Reshaping a helical minibinder against a DUF3558 domain-containing protein

The surface that the binder covered on this DUF3558 domain-containing protein, from a Chloroflexota bacterium, was a sheet of mostly small side chains, rimmed by loops bearing aromatic rings and exposed backbone. The binder, a three-helix protein of 91 residues, laid its first helix across that sheet. No experiment stands behind the structures or outcomes described here; all are computed predictions.

Target: MKHAFAGAVLLLVVTGCGSSSASTDQSQTGTGFTGAQLCALATSGQVGAAIGRSVPAGVPSGVNAPSCTWTAEDAGGATIAASDTASVGKVPYGLQGKSGAGVTPIPNLGDAAFYAAPGGDFPLAELDVKKGGRALTITASWPSVTKAQQEAAELAIAQAAVPRM

Starting binder: SEEEEQKKIVIEFAKAPVRMLLSKAYIDLSANPNYSDEEVKEILKKVLKDNKKKIIKKSKKYVAKKGLKKITDEIIKKIVKKVLKAFKDLL

Modelled complex:
Amino acid sequence: MKHAFAGAVLLLVVTGCGSSSASTDQSQTGTGFTGAQLCALATSGQVGAAIGRSVPAGVPSGVNAPSCTWTAEDAGGATIAASDTASVGKVPYGLQGKSGAGVTPIPNLGDAAFYAAPGGDFPLAELDVKKGGRALTITASWPSVTKAQQEAAELAIAQAAVPRM
Amino acid sequence: SEEEEQKKIVIEFAKAPVRMLLSKAYIDLSANPNYSDEEVKEILKKVLKDNKKKIIKKSKKYVAKKGLKKITDEIIKKIVKKVLKAFKDLL
Repeated sequence: MKHAFAGAVLLLVVTGCGSSSASTDQSQTGTGFTGAQLCALATSGQVGAAIGRSVPAGVPSGVNAPSCTWTAEDAGGATIAASDTASVGKVPYGLQGKSGAGVTPIPNLGDAAFYAAPGGDFPLAELDVKKGGRALTITASWPSVTKAQQEAAELAIAQAAVPRM
Repeated sequence: SEEEEQKKIVIEFAKAPVRMLLSKAYIDLSANPNYSDEEVKEILKKVLKDNKKKIIKKSKKYVAKKGLKKITDEIIKKIVKKVLKAFKDLL
């Protein structure tokens, strides 16, 4: 419980009392980013241009991995999250082996970058990038988006963020 | 029909917050390499289940903003349930 995390559990449990010690997850798996630092890697204008709709200020979040999320009124949006350099270039967890799962190299972006997808009809497409011992994962989505449109938006956001990382 | 066209608009809208929800949960899970594939799938299914009311609320707000007069609250609930089931079935 206190030592086990699930993304869903972390999103659903709002418990603030009785903890005997604070978690040090960032010191063990962290990339040196805070959520606020991730929100500074791209402006709302840059994110909004990339996804084709206005977004307000990004909101820092994340328990295991710091992140920043911009959310439009149509519930489209984008997320930049800190990630582990060891995960860059790997097929996403849990959904490997589905048709279309894989990674595609992106030239001239950070030290190495890839589009990554779990495959099948699953509608997650992400961009993973590393630079100087740090790594980011970027996702974007909005109503009626195609995989190609997600990838183009993620690239545009990464092109804004990577110089600042 | 106008109703069917408006239903398609709401279906496409509802997919976006579900995708964002799954993306955030997925990224957060990736920071902890101790989860098995089955644990990841179950966590993501629970995320979908536990956020149904939030997706309905967002969809109601969108329908009102877009003036989709053929779309009742009952239709929204049915659409959101169907969208969530479709994503759950992909996991």

Each variant was made from the best design so far, the incumbent, and compared with it. Substitutions always refer to the binder, and the partners a binder residue touches always belong to the target.

The first variant was F87R, in helix 3, where Phe87 grazed the target's Phe122. For binding, the substitution was predicted to be very harmful. No reliable pose emerged. Such a light contact hardly explains this, although a charge here may have disturbed the binder's own packing.

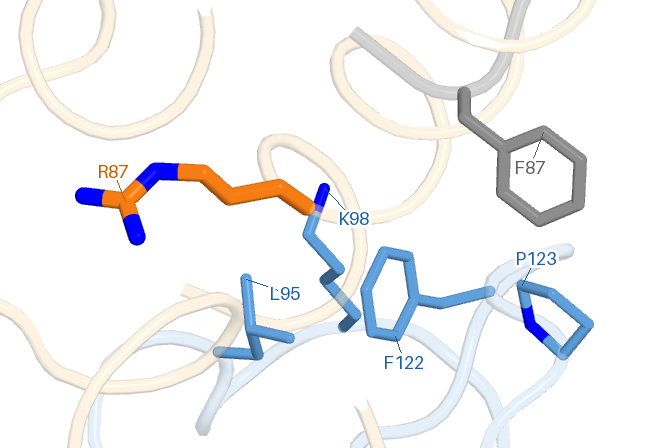
F87R, laid onto the earlier design's pose near Phe122 and Pro123, with the old side chain gray, the new one orange and target residues blue. The close-ups each come from a single predicted structure, whose polar contacts are dashed; the discussion ignores those that don't recur across predictions.

The next variant combined E12R and D50S. Glu12, in helix 1, hydrogen-bonded to the target's Ser144, while Asp50, in helix 2, had no lasting partner. The computed verdict was that the pair destabilized binding. Arg12 only brushed Pro143 and Ser144, and Ser50 stayed off the target. The lost hydrogen bond may have mattered, but the substitutions were not separated.

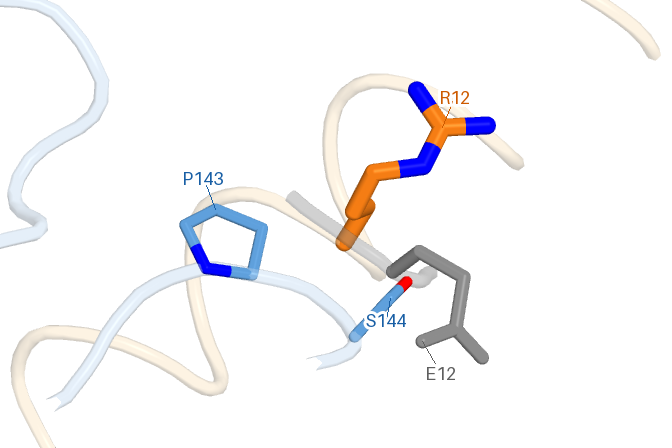
E12R beside the target's Pro143 and Ser144.

D28M replaced a helix 1 aspartate that lay against the target's Asn64 and hydrogen-bonded to the backbone of Asn64 and Ala65. Following this change, the target was expected to be bound far worse than by the incumbent. The complex had no dependable arrangement. A carboxylate accepts hydrogen bonds well from backbone amides, and methionine probably could not replace that anchor.

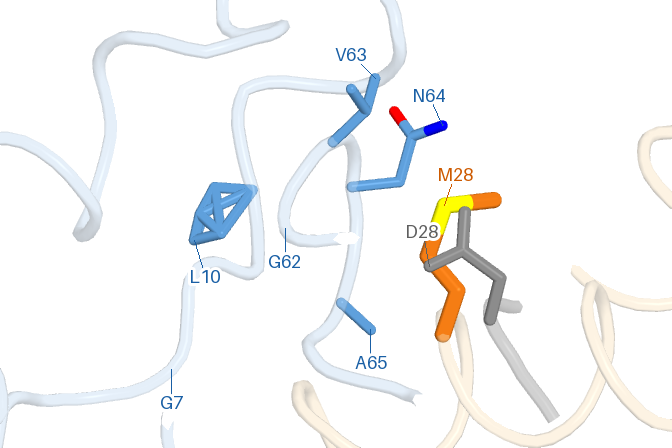
D28M at the target's Val63, Asn64 and Ala65.

E12F and D28Y together put aromatic rings in place of the acids that bonded to Ser144 and to the Asn64–Ala65 backbone. In predicted binding, the advantage went to the incumbent by a wide margin. Again no pose could be trusted. The result agreed with D28M, though either ring could have contributed.

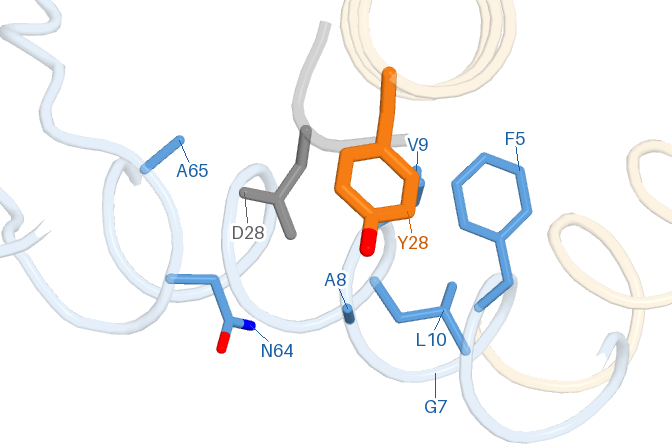
D28Y near the target's Val9, Asn64 and Ala65.

A16N and K24R both lay in helix 1. Ala16 rested on the target's Trp142 and Pro143, and Lys24 skimmed Ser61, Thr69 and Thr79. The modelled binding was an improvement on the incumbent, and both substitutions were kept. Asn16 preserved the packing and added hydrogen bonds to Ser141 and the backbone of Ala75 and Trp142. Arg24 bonded to Ser67, and the binder's Arg19 gained a bond to the Trp142 backbone. A small amide, able to both donate and accept, plausibly suited this polar niche, but the credit belonged to the pair.

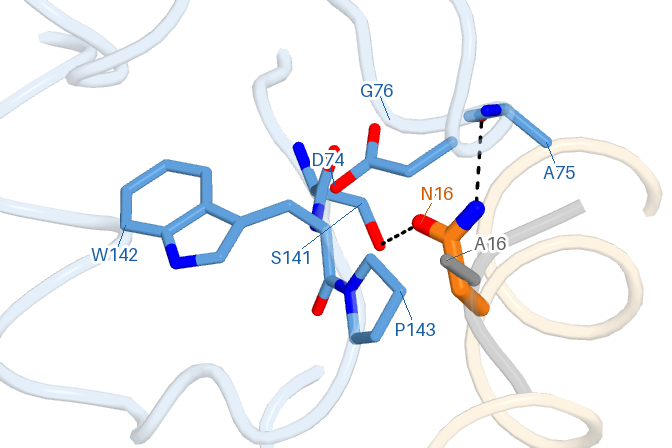
A16N among the target's Ala75, Ser141, Trp142 and Pro143.

R19E reversed a charge in helix 1. Arg19 lay along the target's Pro123 and Leu124 and hydrogen-bonded to Ser141 and the Trp142 backbone. The substitution was predicted to do severe harm to binding. No credible pose remained. Glutamate is shorter and cannot donate to a backbone carbonyl, as arginine presumably did.

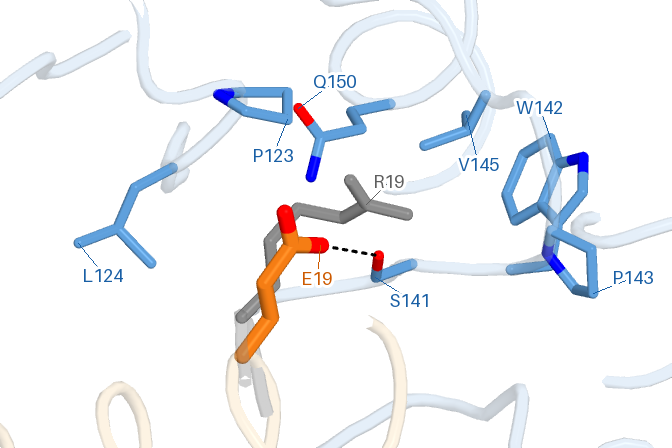
R19E near the target's Pro123, Leu124, Ser141 and Trp142.

P17M, in helix 1, and Y62M, in helix 2, replaced residues that by then had no persistent target contact. The calculation judged the pair stabilizing for binding, and it passed into the incumbent. Met17 just reached the target's Ala75, and Met62 touched nothing steadily. The pose shifted, with Glu12 gaining a bond to the Ser144 backbone and Arg24 losing its bond to Ser67. The contacts explained little, though removing a proline may have regularized the helix.

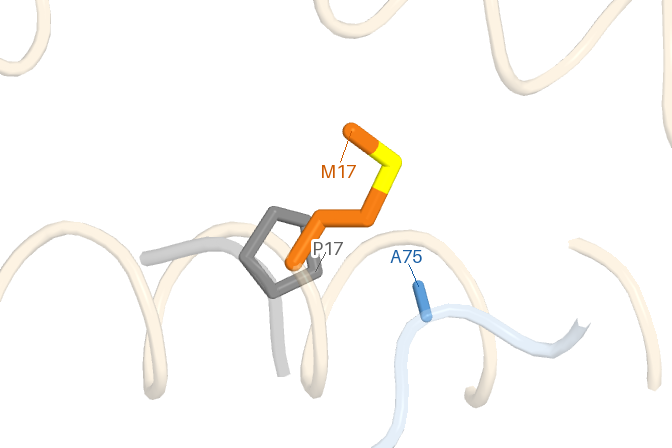
P17M beside the target's Ala75.

K41L changed a helix 2 lysine that had no stable partner. With it, the target was predicted to be bound better than by the incumbent, so Leu41 was retained. The leucine packed against the target's Tyr93. As the pose adjusted, the binder's Val40 left that ring, Asp28 met Val9 and Asn32 met Asn64. A branched hydrocarbon probably covered the aromatic ring better than a flexible, charged chain.

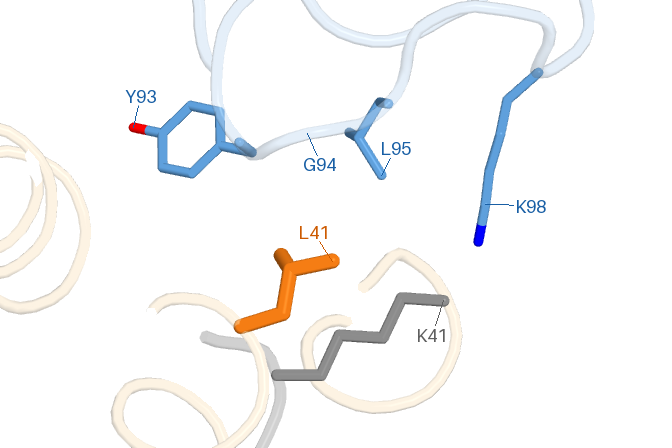
K41L near the target's Tyr93, Gly94 and Leu95.

R19D and L41R altered both the arginine bonded to Ser141 and Trp142 and the leucine on Tyr93. The computed comparison of binding strongly favored the incumbent. Asp19 still reached Leu124 and bonded to Ser141, but lost Pro123 and the Trp142 backbone. Arg41 abandoned Tyr93 for Gly94 and Leu95, bonding to the Gly94 backbone. Either loss could have been costly.

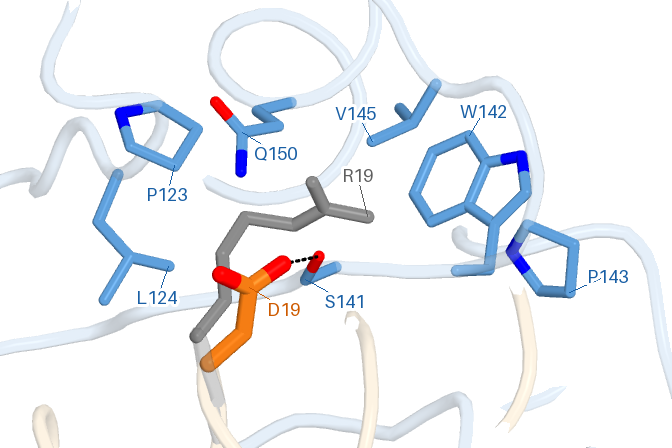
R19D near the target's Leu124, Ser141 and Trp142.

R19M, made alone, swapped the same hydrogen-bonding arginine for a long, uncharged chain. Predicted binding was a large regression from the incumbent. In a shifted pose, Met19 kept the packing on Leu124 but made no hydrogen bonds. Length and nonpolar surface were apparently insufficient without the guanidinium group.

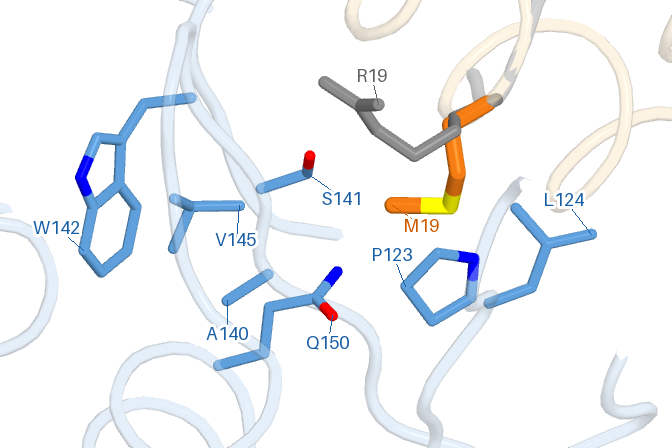
R19M near the target's Pro123, Leu124 and Trp142.

I27T and L90K affected separate patches. Ile27, in helix 1, covered the target's Ala81 and Thr137; Leu90, in helix 3, leaned on Phe122 and bonded through its backbone to Lys98. For binding, the combination was modelled as harmful. Thr27 retained only Ala81. Lys90 stayed on Phe122 and formed a salt bridge with Asp121, but the Lys98 bond disappeared. The new ion pair seemingly did not repay what was lost at the two sites.

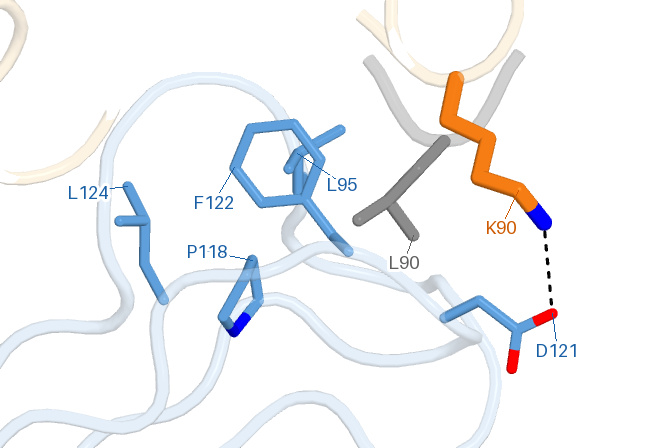
L90K beside the target's Asp121 and Phe122.

R19K and L41R kept a positive charge at the Ser141–Trp142 site while again replacing the leucine on Tyr93. The predicted effect on binding was strongly destabilizing. The pose moved, Lys19 touched only Pro123, and Arg41 scarcely reached Gly94. Charge alone did not seem to reproduce Arg19's bonds, although the change at position 41 confounded the comparison.

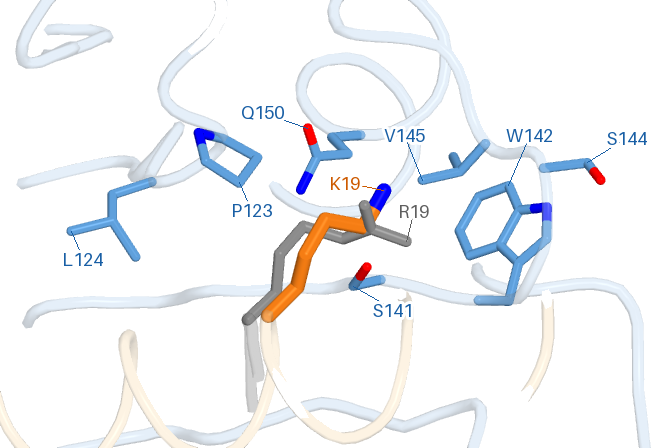
R19K near the target's Pro123, Ser141 and Trp142.

N16W enlarged the residue that bonded to Ser141 and the backbone of Ala75 and Trp142. Afterward, the target was expected to be held far less well than by the incumbent. Trp16 spread over Ala75, Gly76 and Ser141 to Pro143, bonding to the Ser141 backbone, but the asparagine's bonds were gone. The binder shifted, and Asp28 lost its packing on Val9 and Val63. The bulky ring probably displaced the helix despite its broad contact.

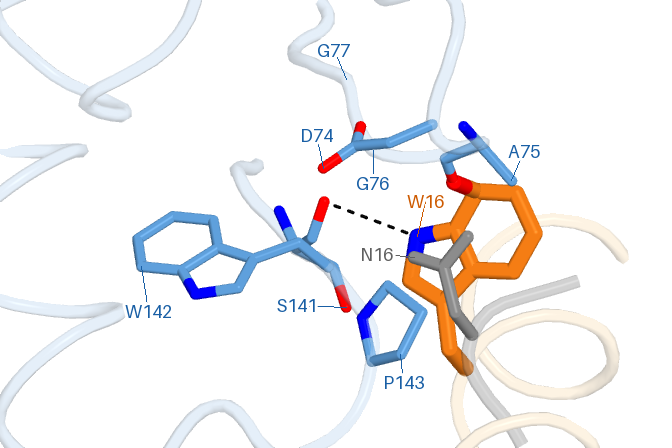
N16W among the target's Ala75, Gly76, Ser141 and Trp142.

E12K came with I43Y. Glu12 now packed on Pro143 and Ser144 and bonded to the Ser144 backbone, while Ile43, in helix 2, grazed the target's Ala6. In modelled binding, the incumbent held a large advantage. Lys12 still bonded to Ser144, and Tyr43 found no regular partner. In the altered pose, Arg19 lost its bonds to Ser141 and Trp142, a plausible cost that could not be assigned to either substitution.

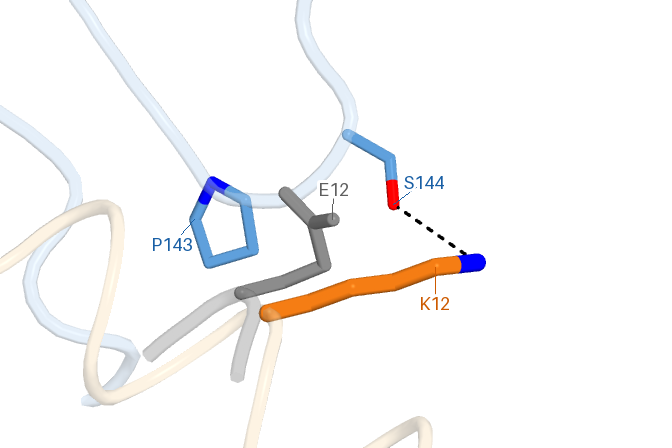
E12K beside the target's Pro143 and Ser144.

E12N changed only that glutamate on the Pro143–Ser144 loop. The computed binding was a step back from the incumbent. Asn12 touched and bonded to Ser144, but lacked the backbone bond and the Pro143 contact, and the pose shifted. Glutamate's combination of reach and charge probably fitted this loop better.

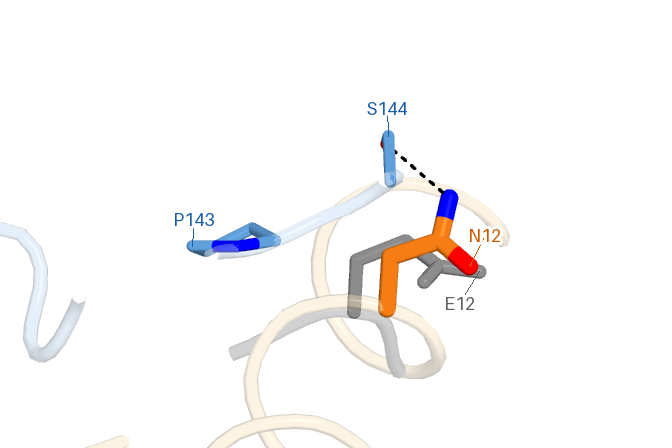
E12N next to the target's Pro143 and Ser144.

R19N and D28S shortened both the arginine at Ser141 and Trp142 and the aspartate, which by now bonded to the backbone from Val63 to Ala65. The pair was predicted to be very damaging to binding. In a shifted pose, Asn19 bonded to Ser141 and the Pro123 backbone but not to Trp142, and Ser28 merely touched Asn64. Both side chains were probably too short for the original bonds.

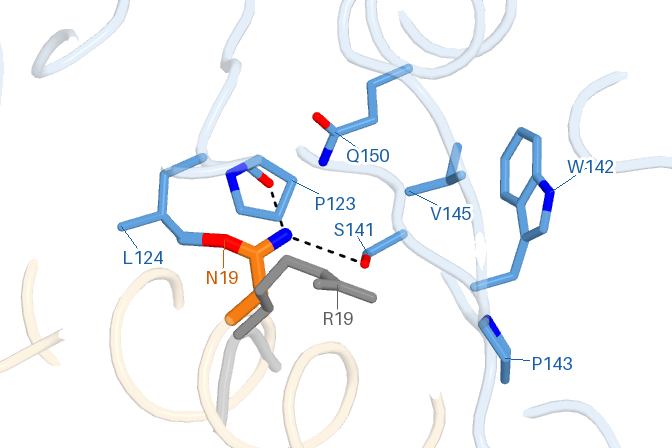
R19N near the target's Pro123, Leu124, Ser141 and Trp142.

R19Q and D28E made milder changes at those same two hydrogen-bonding sites. The calculated verdict was a strong destabilization of binding. Gln19 bonded to Ser141 and the Pro123 backbone, again missing Trp142. Glu28 bonded to Ser67 and the backbone of Val63 and Asn64, but no longer to Ala65, and the pose moved. Particular geometry appeared to matter more than simply having polar contacts.

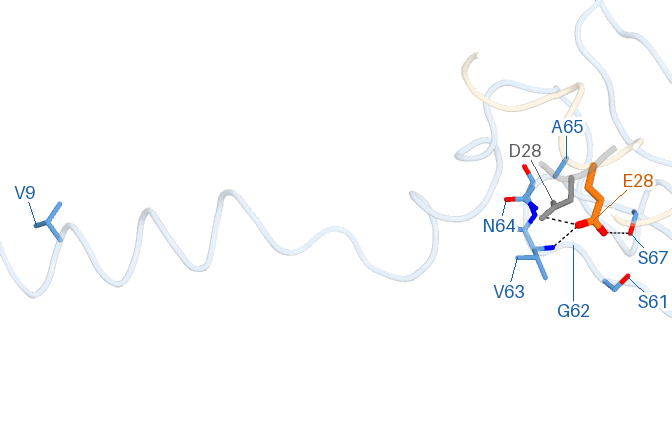
D28E along the target's Val63, Asn64, Ala65 and Ser67.

The best design overall carried A16N, P17M, K24R, K41L and Y62M. It was predicted to bind far better than the starting design, with a confidently modelled interface.

Final binder: SEEEEQKKIVIEFAKNMVRMLLSRAYIDLSANPNYSDEEVLEILKKVLKDNKKKIIKKSKKMVAKKGLKKITDEIIKKIVKKVLKAFKDLL

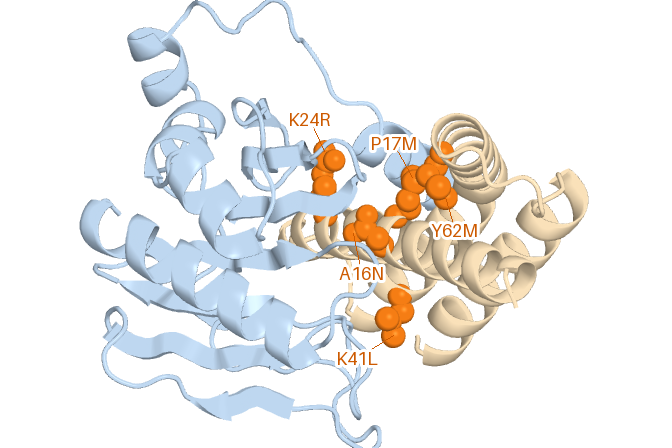
The final complex, with the target pale blue, the binder pale orange and the side chains that differ from the start as orange spheres.

The predictions favored a first helix fastened to the target's loops by well-matched hydrogen bonds. Binder position 19 called for arginine, reaching Ser141 and the Trp142 backbone, and position 28 for aspartate against the Val63–Ala65 backbone; every variant that replaced either fared far worse. A compact asparagine suited position 16, between Ala75 and Trp142, and glutamate suited position 12, at Ser144. Nonpolar side chains were favored around the target's aromatic rings, with Leu41 on Tyr93 and Phe87 near Phe122. Ile27 on the sheet and Leu90 on Phe122 also seemed worth keeping, though they were tested only together, and methionine at 17 and 62 and arginine at 24 likewise helped only as members of pairs. The predictions argued against bulk at position 16, a positive charge at 87, and trading an established backbone hydrogen bond for broader packing or a different polar contact.